Side-chain preferences of a minibinder against a bacterial GIY-YIG domain-containing protein

This site on a bacterial GIY-YIG domain-containing protein asks a binder to cover aromatic and aliphatic side chains while accommodating charges of both signs among them. Much of the surface is helical, and the rest includes loops and the end of the chain. The starting design is a 64-residue minibinder that meets it with two helices. All structures and binding outcomes here are predicted by a computational model, not measured in an experiment.

Target sequence: MNTNKIIEIFKSEFEFIENKFIIIEEKINNLKASQNEFIYNPGVYIFIDNNLVIKVGRHFTNSRKRALEHIKANTRNELFEMKNLIHSHNSKVLLINLKDNQEFHWIAAVEIYLEQKLKPLIKTKRL

Starting binder sequence: MTEKEKERKHLMRALRVVRKRKLRTVRKLIKVMKKGDDPERAKKLAKRAKNLQFLINDIEDYLN

This is the structural model for those sequences.
Amino acid sequence: MNTNKIIEIFKSEFEFIENKFIIIEEKINNLKASQNEFIYNPGVYIFIDNNLVIKVGRHFTNSRKRALEHIKANTRNELFEMKNLIHSHNSKVLLINLKDNQEFHWIAAVEIYLEQKLKPLIKTKRL
Amino acid sequence: MTEKEKERKHLMRALRVVRKRKLRTVRKLIKVMKKGDDPERAKKLAKRAKNLQFLINDIEDYLN
């Protein structure tokens, strides 16, 4: 599933709150160097490699920082190791970040829906 | 489905999931604290549980 399709799914399901978010697409290797004003905002991060959704997650203060922490710590399962994203030419992160640091409940709603919908290779552990 | 029904559907789903994540985090925190050999992990788990409770409260406030 490519980033354009993921963006369509988000906009279709969450049109009533779409205007509260900004969507940022970055190559993994550019993530540290990005000059986008909103990249440090709270939000949902989505890792994509070769049109495979690797992980969906969220952070309430800095979604870029949390995304980078997963790569550094090599968050992994039997199917994928996130350290490998650094070496992929087609690895991206999609950030769906709040424009304002308010209404964090929508971050939770978006992250949880998209994780269930996109079925990432690395899932958040649940009961 | 109305816009209000969509909002409630998404937030109720999120609330169920966040509550389960908090319970799992608290259970892990208790185990780590009982073992007592990893205070940095205990701090991390405590912060995570607090942030999840903040989120639960935020969702509940919007729904009610």

At the start, the binder's first helix runs from target Phe16 across Trp106 and Ile112 to Glu111 and Glu115. Its second helix covers target Phe60 and His105. Each step mutates the best binder so far, called the reference, and is compared with it.

Step 1 makes the mutation L11V in the first helix, where binder Leu11 rests against target His105 and Trp106. The variant ranks far lower, and the model cannot place it on the target with confidence. Valine is shorter and branches close to the backbone, so it probably fails to fill the space beside these rings as leucine does.

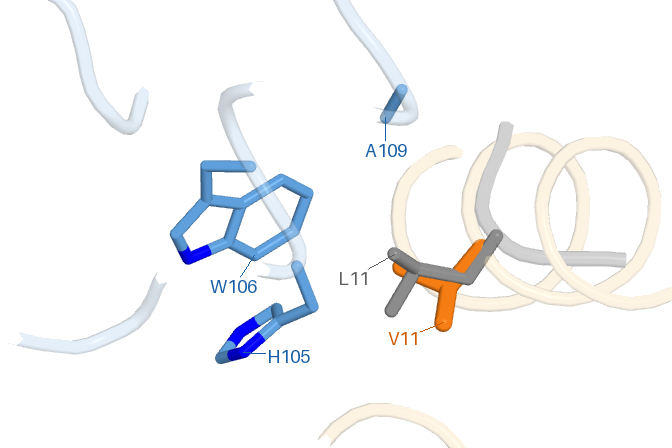
L11V beside target His105, Trp106 and Ala109, with the old side chain in gray, the new one in orange and target residues in blue. In every panel, a dashed line is a polar contact in that particular model; the text follows the consensus of the predictions, so the two can differ.

In step 2, D58E lengthens a second-helix aspartate that lies against target His105 and hydrogen-bonds to both its side chain and its backbone. Predicted binding is far better, and the variant becomes the reference. Binder Glu58 only grazes target Phe104 and His105, but binder Asn51 now reaches target Phe60, and binder Leu55 adds target Arg58 and Phe104. A longer, flexible polar side chain may let the helix settle more favorably, outweighing the lost hydrogen bonds.

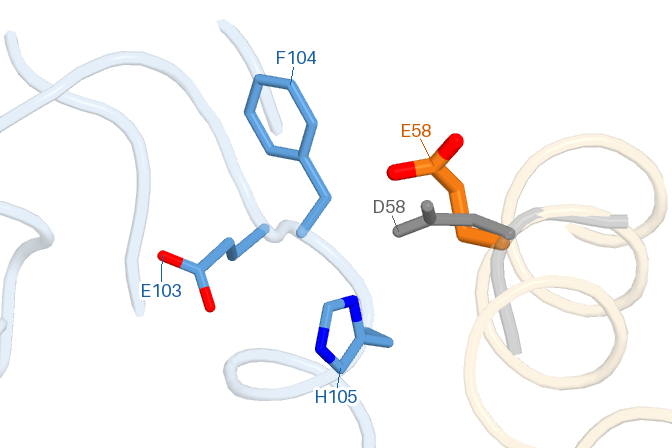
D58E with target Glu103, Phe104 and His105.

Step 3 introduces I59H at the next binder position, where isoleucine contacts target His105. By the model, this design is much less likely to bind, and it has no reliable bound arrangement. The polar imidazole is presumably a poor substitute for a hydrocarbon surface against the target's ring.

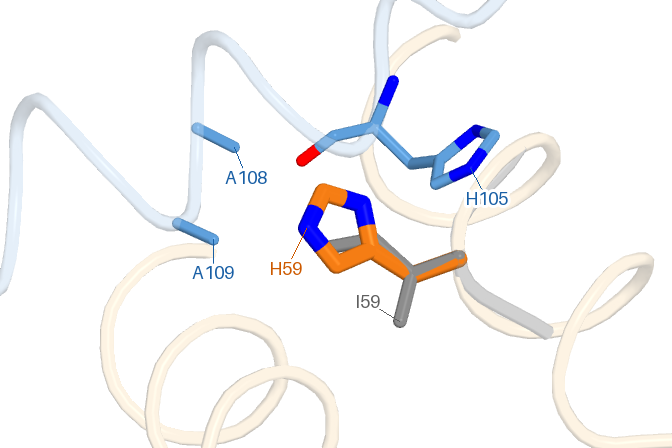
I59H superimposed on the earlier design's pose, near target His105, Ala108 and Ala109.

Step 4 tests R24Y in the first helix. Binder Arg24 lies along the target's terminal Lys125, Arg126 and Leu127 and hydrogen-bonds to the backbone of that lysine. The modelled interface improves, so the tyrosine is carried forward. It sits against target Arg126 and lacks the hydrogen bond. A neutral ring plausibly suits this basic stretch better than another positive charge.

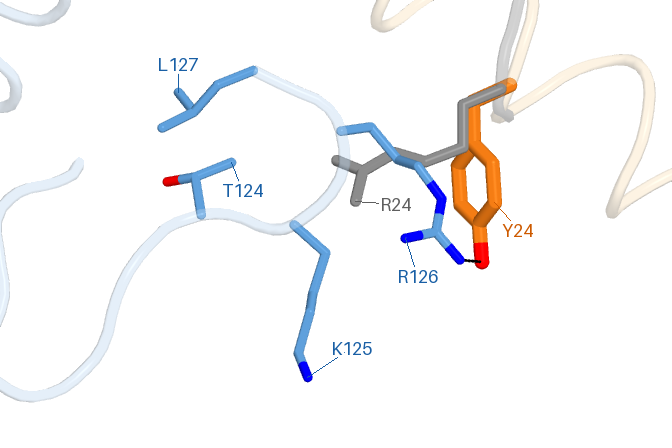
R24Y alongside target Thr124, Lys125, Arg126 and Leu127.

Step 5 alters both helices with H10F+N51D. Binder His10 hydrogen-bonds to target Glu13 and nestles among target Phe14, Phe16 and Tyr113, while binder Asn51 touches target Phe60. The pair ranks about level with the reference and is not kept. The new phenylalanine retains the aromatic neighbors but loses the glutamate, the aspartate stays on target Phe60, and binder Arg13 leaves target Ile112. The mutations may each be neutral, or their effects may cancel.

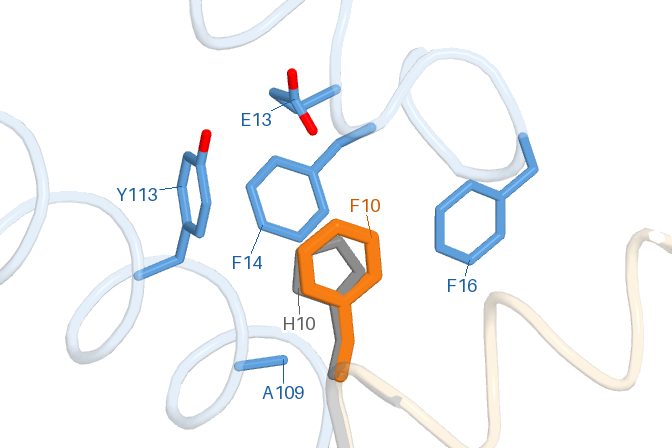
H10F among target Glu13, Phe14, Phe16, Ala109 and Tyr113.

In step 6, K20L+L52D replaces binder Lys20, which brushes target Arg126, and binder Leu52, which has similarly faint contact with target Arg58. Together the mutations are predicted to boost binding, and both enter the reference. Binder Asp52 forms a salt bridge with target Arg58, whereas binder Leu20 has no consistent partner in this structure. The bridge is an attractive explanation, but removing a lysine near an arginine could also help, and the two effects are not separated.

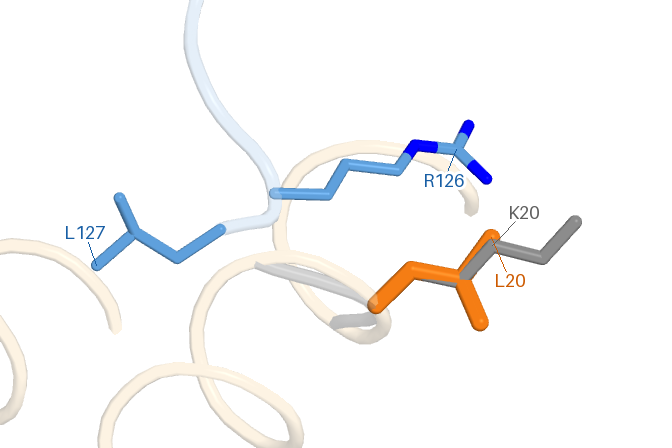
K20L near target Arg126 and Leu127.

Step 7, E7D, shortens a first-helix glutamate that lies against target Phe16 and Trp106. The design is predicted to bind far worse, and its position on the target becomes uncertain. Since the charge is unchanged, the likely causes are reduced reach toward the rings and aspartate's weaker tendency to form a helix.

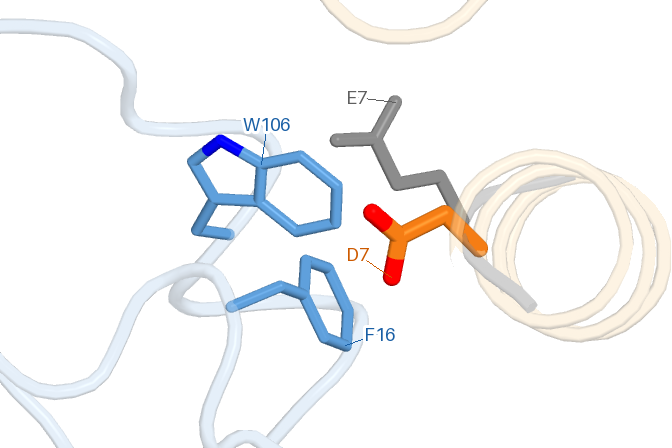
E7D placed on the earlier design's pose, with target Phe16 and Trp106.

Step 8 applies H10T+R21W. Binder His10 occupies the aromatic cluster beside target Glu13, and binder Arg21 forms salt bridges with target Glu111 and Glu115 while touching Thr124. The modelled interface deteriorates sharply. The threonine keeps only target Phe16, and the tryptophan spreads over target Arg58, Ile112, Arg126 and Leu127 with no salt bridges. Nearby contacts shift too, bringing binder Arg48 close to the like charge of target Arg126. Lost charge pairing and poorer coverage of the cluster could both contribute.

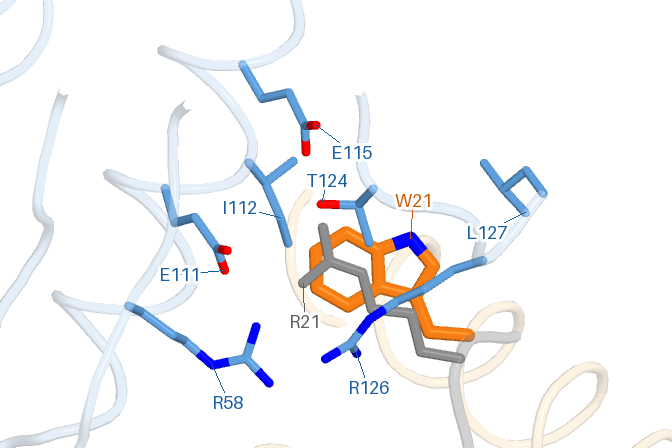
R21W with target Arg58, Glu111, Ile112, Glu115, Thr124, Arg126 and Leu127.

In step 9, E58L puts a hydrophobic side chain in place of the binder glutamate that skims target Phe104 and His105. This variant ranks far below the reference. The leucine makes fuller contact with both residues and with target Phe60, yet the first helix rearranges its contacts: binder Glu3 and Lys6 lose target Phe16, and binder Arg13 takes over target Tyr113 from binder His10. Closer packing on one helix may come at the expense of the other.

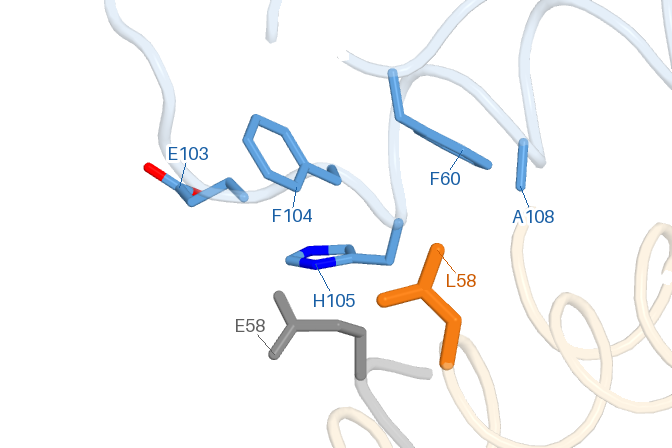
E58L beside target Phe60, Glu103, Phe104, His105 and Ala108.

Step 10 makes L55K in the second helix, where the leucine is surrounded by target Arg58, Phe60, Phe104 and Ala108. The mutation is predicted to diminish binding greatly, and no dependable complex emerges. Lysine would probably bury a positive charge in a largely nonpolar patch, next to an arginine.

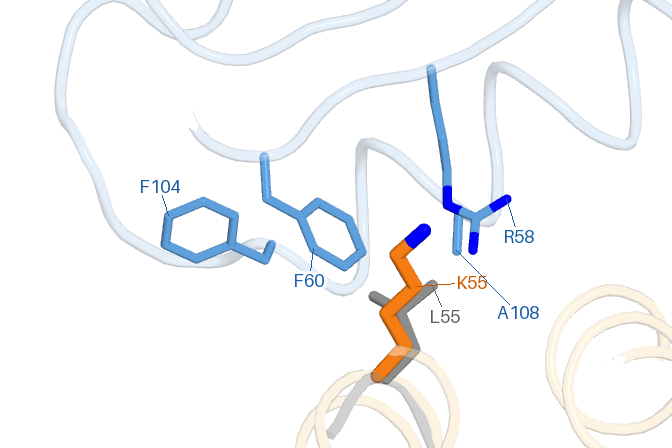
L55K overlaid on the earlier design's pose, amid target Arg58, Phe60, Phe104 and Ala108.

Step 11 is K6E+E58G. Binder Lys6 touches target Glu13 and Phe16 and hydrogen-bonds to the backbone of the former, while binder Glu58 sits at the edge of target Phe104 and His105. The model finds the variant far less likely to bind and gives it no trustworthy placement. Repulsion from target Glu13 and a helix loosened by glycine are both possible, and neither mutation can be blamed alone.

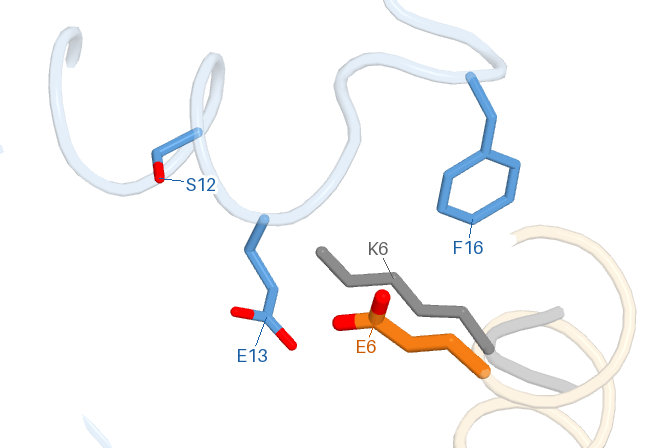
K6E set on the earlier design's pose, next to target Ser12, Glu13 and Phe16.

In step 12, N51I+Y62Q changes the second-helix asparagine on target Phe60 and the tyrosine on target His105 and Trp106. The design ranks lower. The isoleucine retains the phenylalanine contact, but the glutamine reaches only the histidine. Elsewhere, binder Arg13 gains a hydrogen bond to target Gln116, and binder Ala14 meets target Ala109. Uncovering the target's tryptophan is a plausible cost, although the isoleucine may share responsibility.

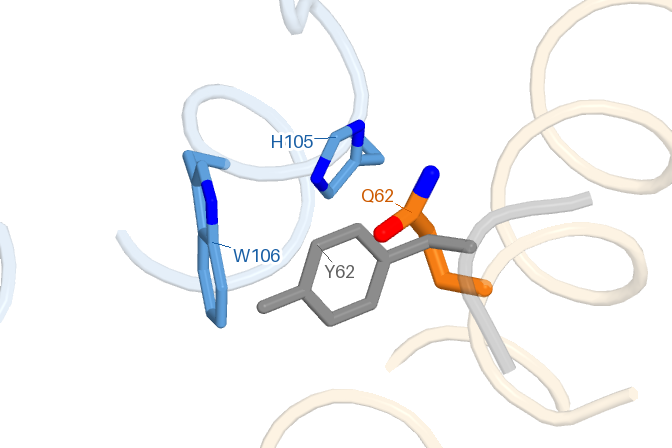
Y62Q with target His105 and Trp106.

Step 13, L11D, places an acid where binder Leu11 meets target His105 and Trp106. Predicted binding is much worse, with no well-defined placement on the target. Aspartate is both short and charged, so it likely gives up nonpolar contact and is costly to shield from water.

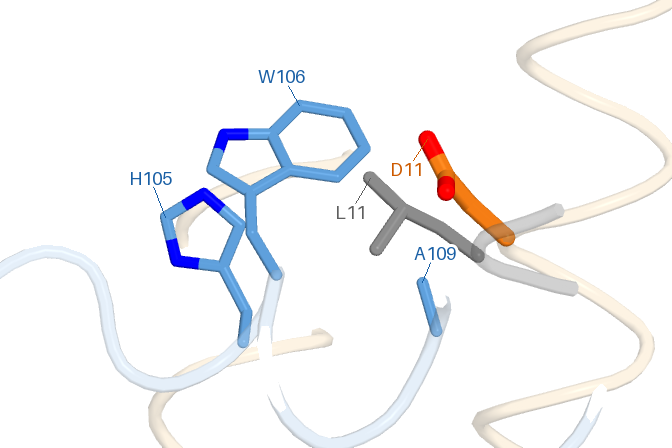
L11D superimposed on the earlier design's pose, beside target His105, Trp106 and Ala109.

Step 14 tries L11Y, offering an aromatic ring to the same leucine's partners, target His105 and Trp106. The variant ranks far lower. The binder adopts a different pose, in which its Tyr11 hydrogen-bonds to target Arg58 and Glu111 and contacts Phe60, Ala108 and Ile112. Tyrosine is probably too bulky for the original site, so its new contacts come at the price of the earlier arrangement.

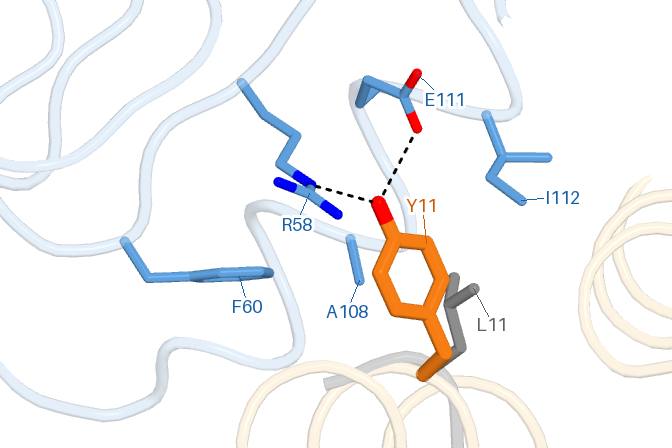
L11Y with the old binder overlaid on the new pose, showing target Arg58, Phe60, Ala108, Glu111 and Ile112.

In step 15, E58P replaces the binder glutamate that lightly contacts target Phe104 and His105. The modelled interface deteriorates severely. Proline only brushes the histidine, while binder Asn51 loses target Phe60 and binder Leu55 loses target Phe104. Proline lacks the backbone amide hydrogen that a helix relies on, and the resulting distortion may undo these contacts.

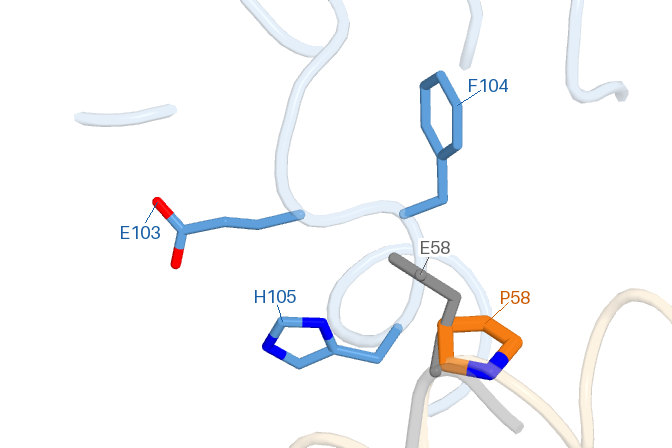
E58P near target Glu103, Phe104 and His105.

Step 16 makes N51D alone, at the binder asparagine that leans on target Phe60. This design is predicted to bind better and becomes the reference. The aspartate touches the same ring, so the contacts do not explain the gain, though longer-range attraction to target Arg58 is possible. The result suggests that H10F offsets a benefit in step 5, but the two steps use different references.

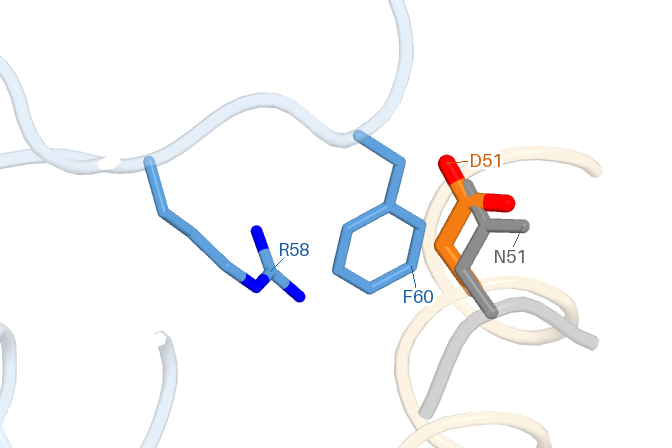
N51D with target Arg58 and Phe60.

Step 17, E58Q, removes the charge from the binder residue bordering target Phe104 and His105. Predicted binding is essentially unchanged, and the reference keeps its glutamate. Glutamine makes the same marginal contacts, which suggests that length and polarity matter more here than negative charge.

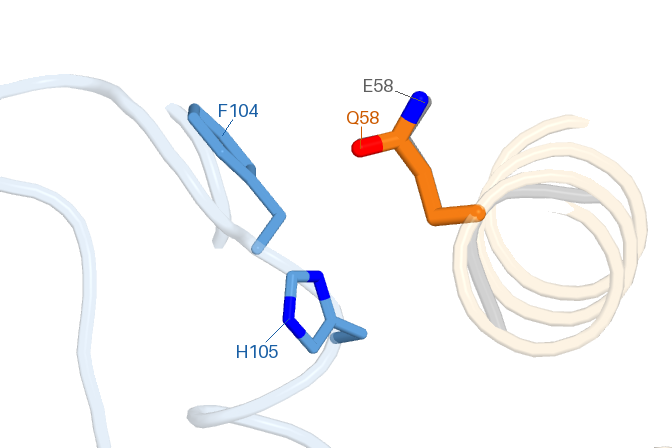
E58Q beside target Phe104 and His105.

In step 18, K6G removes the binder lysine that lies against target Glu13 and Phe16 and hydrogen-bonds to the glutamate's backbone. The variant ranks about the same and is not adopted. Glycine makes no lasting contact, and binder Arg16 comes near the like charge of target Arg126. The lysine's contacts thus appear dispensable, so their loss alone is unlikely to explain step 11.

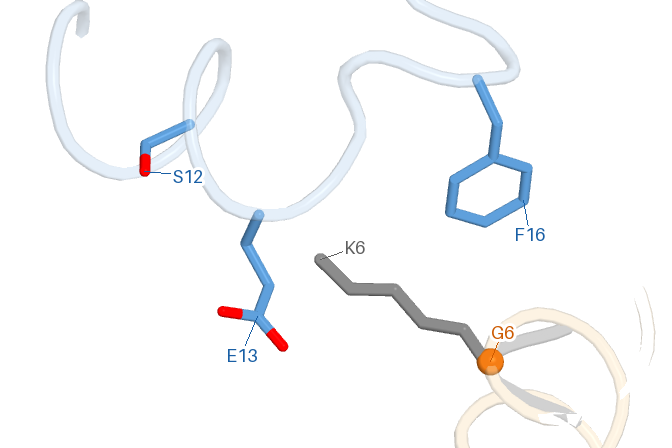
K6G near target Ser12, Glu13 and Phe16.

Step 19 applies Y24Q+E58F. In the reference, binder Tyr24 now covers target Lys125, Arg126 and Leu127, and binder Glu58 grazes target Phe104 and His105. The pair is much less likely to bind, by the model. The glutamine keeps only target Arg126, and binder Leu20 and Leu23 lose their contacts with the target's tail. The phenylalanine lies along target residues Gln102 through His105. Release of the tail and a hydrophobic group at binder position 58 could each account for the decline.

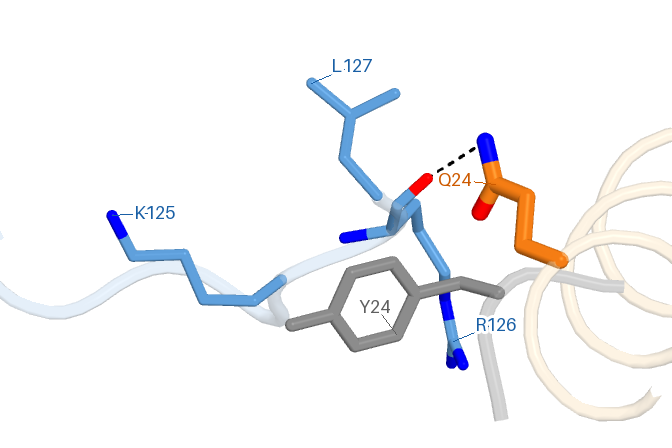
Y24Q alongside target Lys125, Arg126 and Leu127.

The best design overall is the reference from step 16, which carries K20L+R24Y+N51D+L52D+D58E. It ranks far higher than the starting binder, and its interface is predicted with confidence.

Final binder sequence: MTEKEKERKHLMRALRVVRLRKLYTVRKLIKVMKKGDDPERAKKLAKRAKDDQFLINEIEDYLN

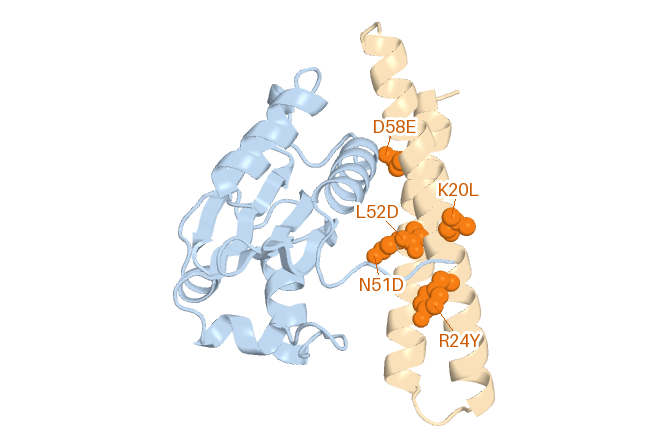
The whole final complex, with the target in pale blue, the binder in pale orange and side chains that differ from the start as orange spheres.

The predictions favor a binder with a closely fitted nonpolar center: Leu11 against target His105 and Trp106, Ile59 against target His105, and Leu55 among target Phe60, Phe104 and Ala108. Binder position 7 prefers glutamate to aspartate beside target Phe16 and Trp106. Binder His10 in the aromatic cluster, Arg21 between target Glu111 and Glu115, and Tyr62 on target Trp106 also seem worth keeping, although that evidence comes from paired mutations.

Around this center, the model favors a binder that complements the target's basic residues. That means tyrosine in place of arginine at position 24, facing the target's tail, and aspartates at positions 51 and 52, near target Phe60 and Arg58. Binder Asp52 is supported only in combination with Leu20. Binder position 58 does best with a long polar side chain, either glutamate or glutamine, while position 6 tolerates glycine.

The predictions argue against smaller, bulkier or charged replacements for binder Leu11, lysine at position 55, histidine at position 59, and aspartate, leucine or proline at position 58. They also caution against judging a mutation by its own contacts, since a side chain can touch more of the target while the modelled interface as a whole deteriorates.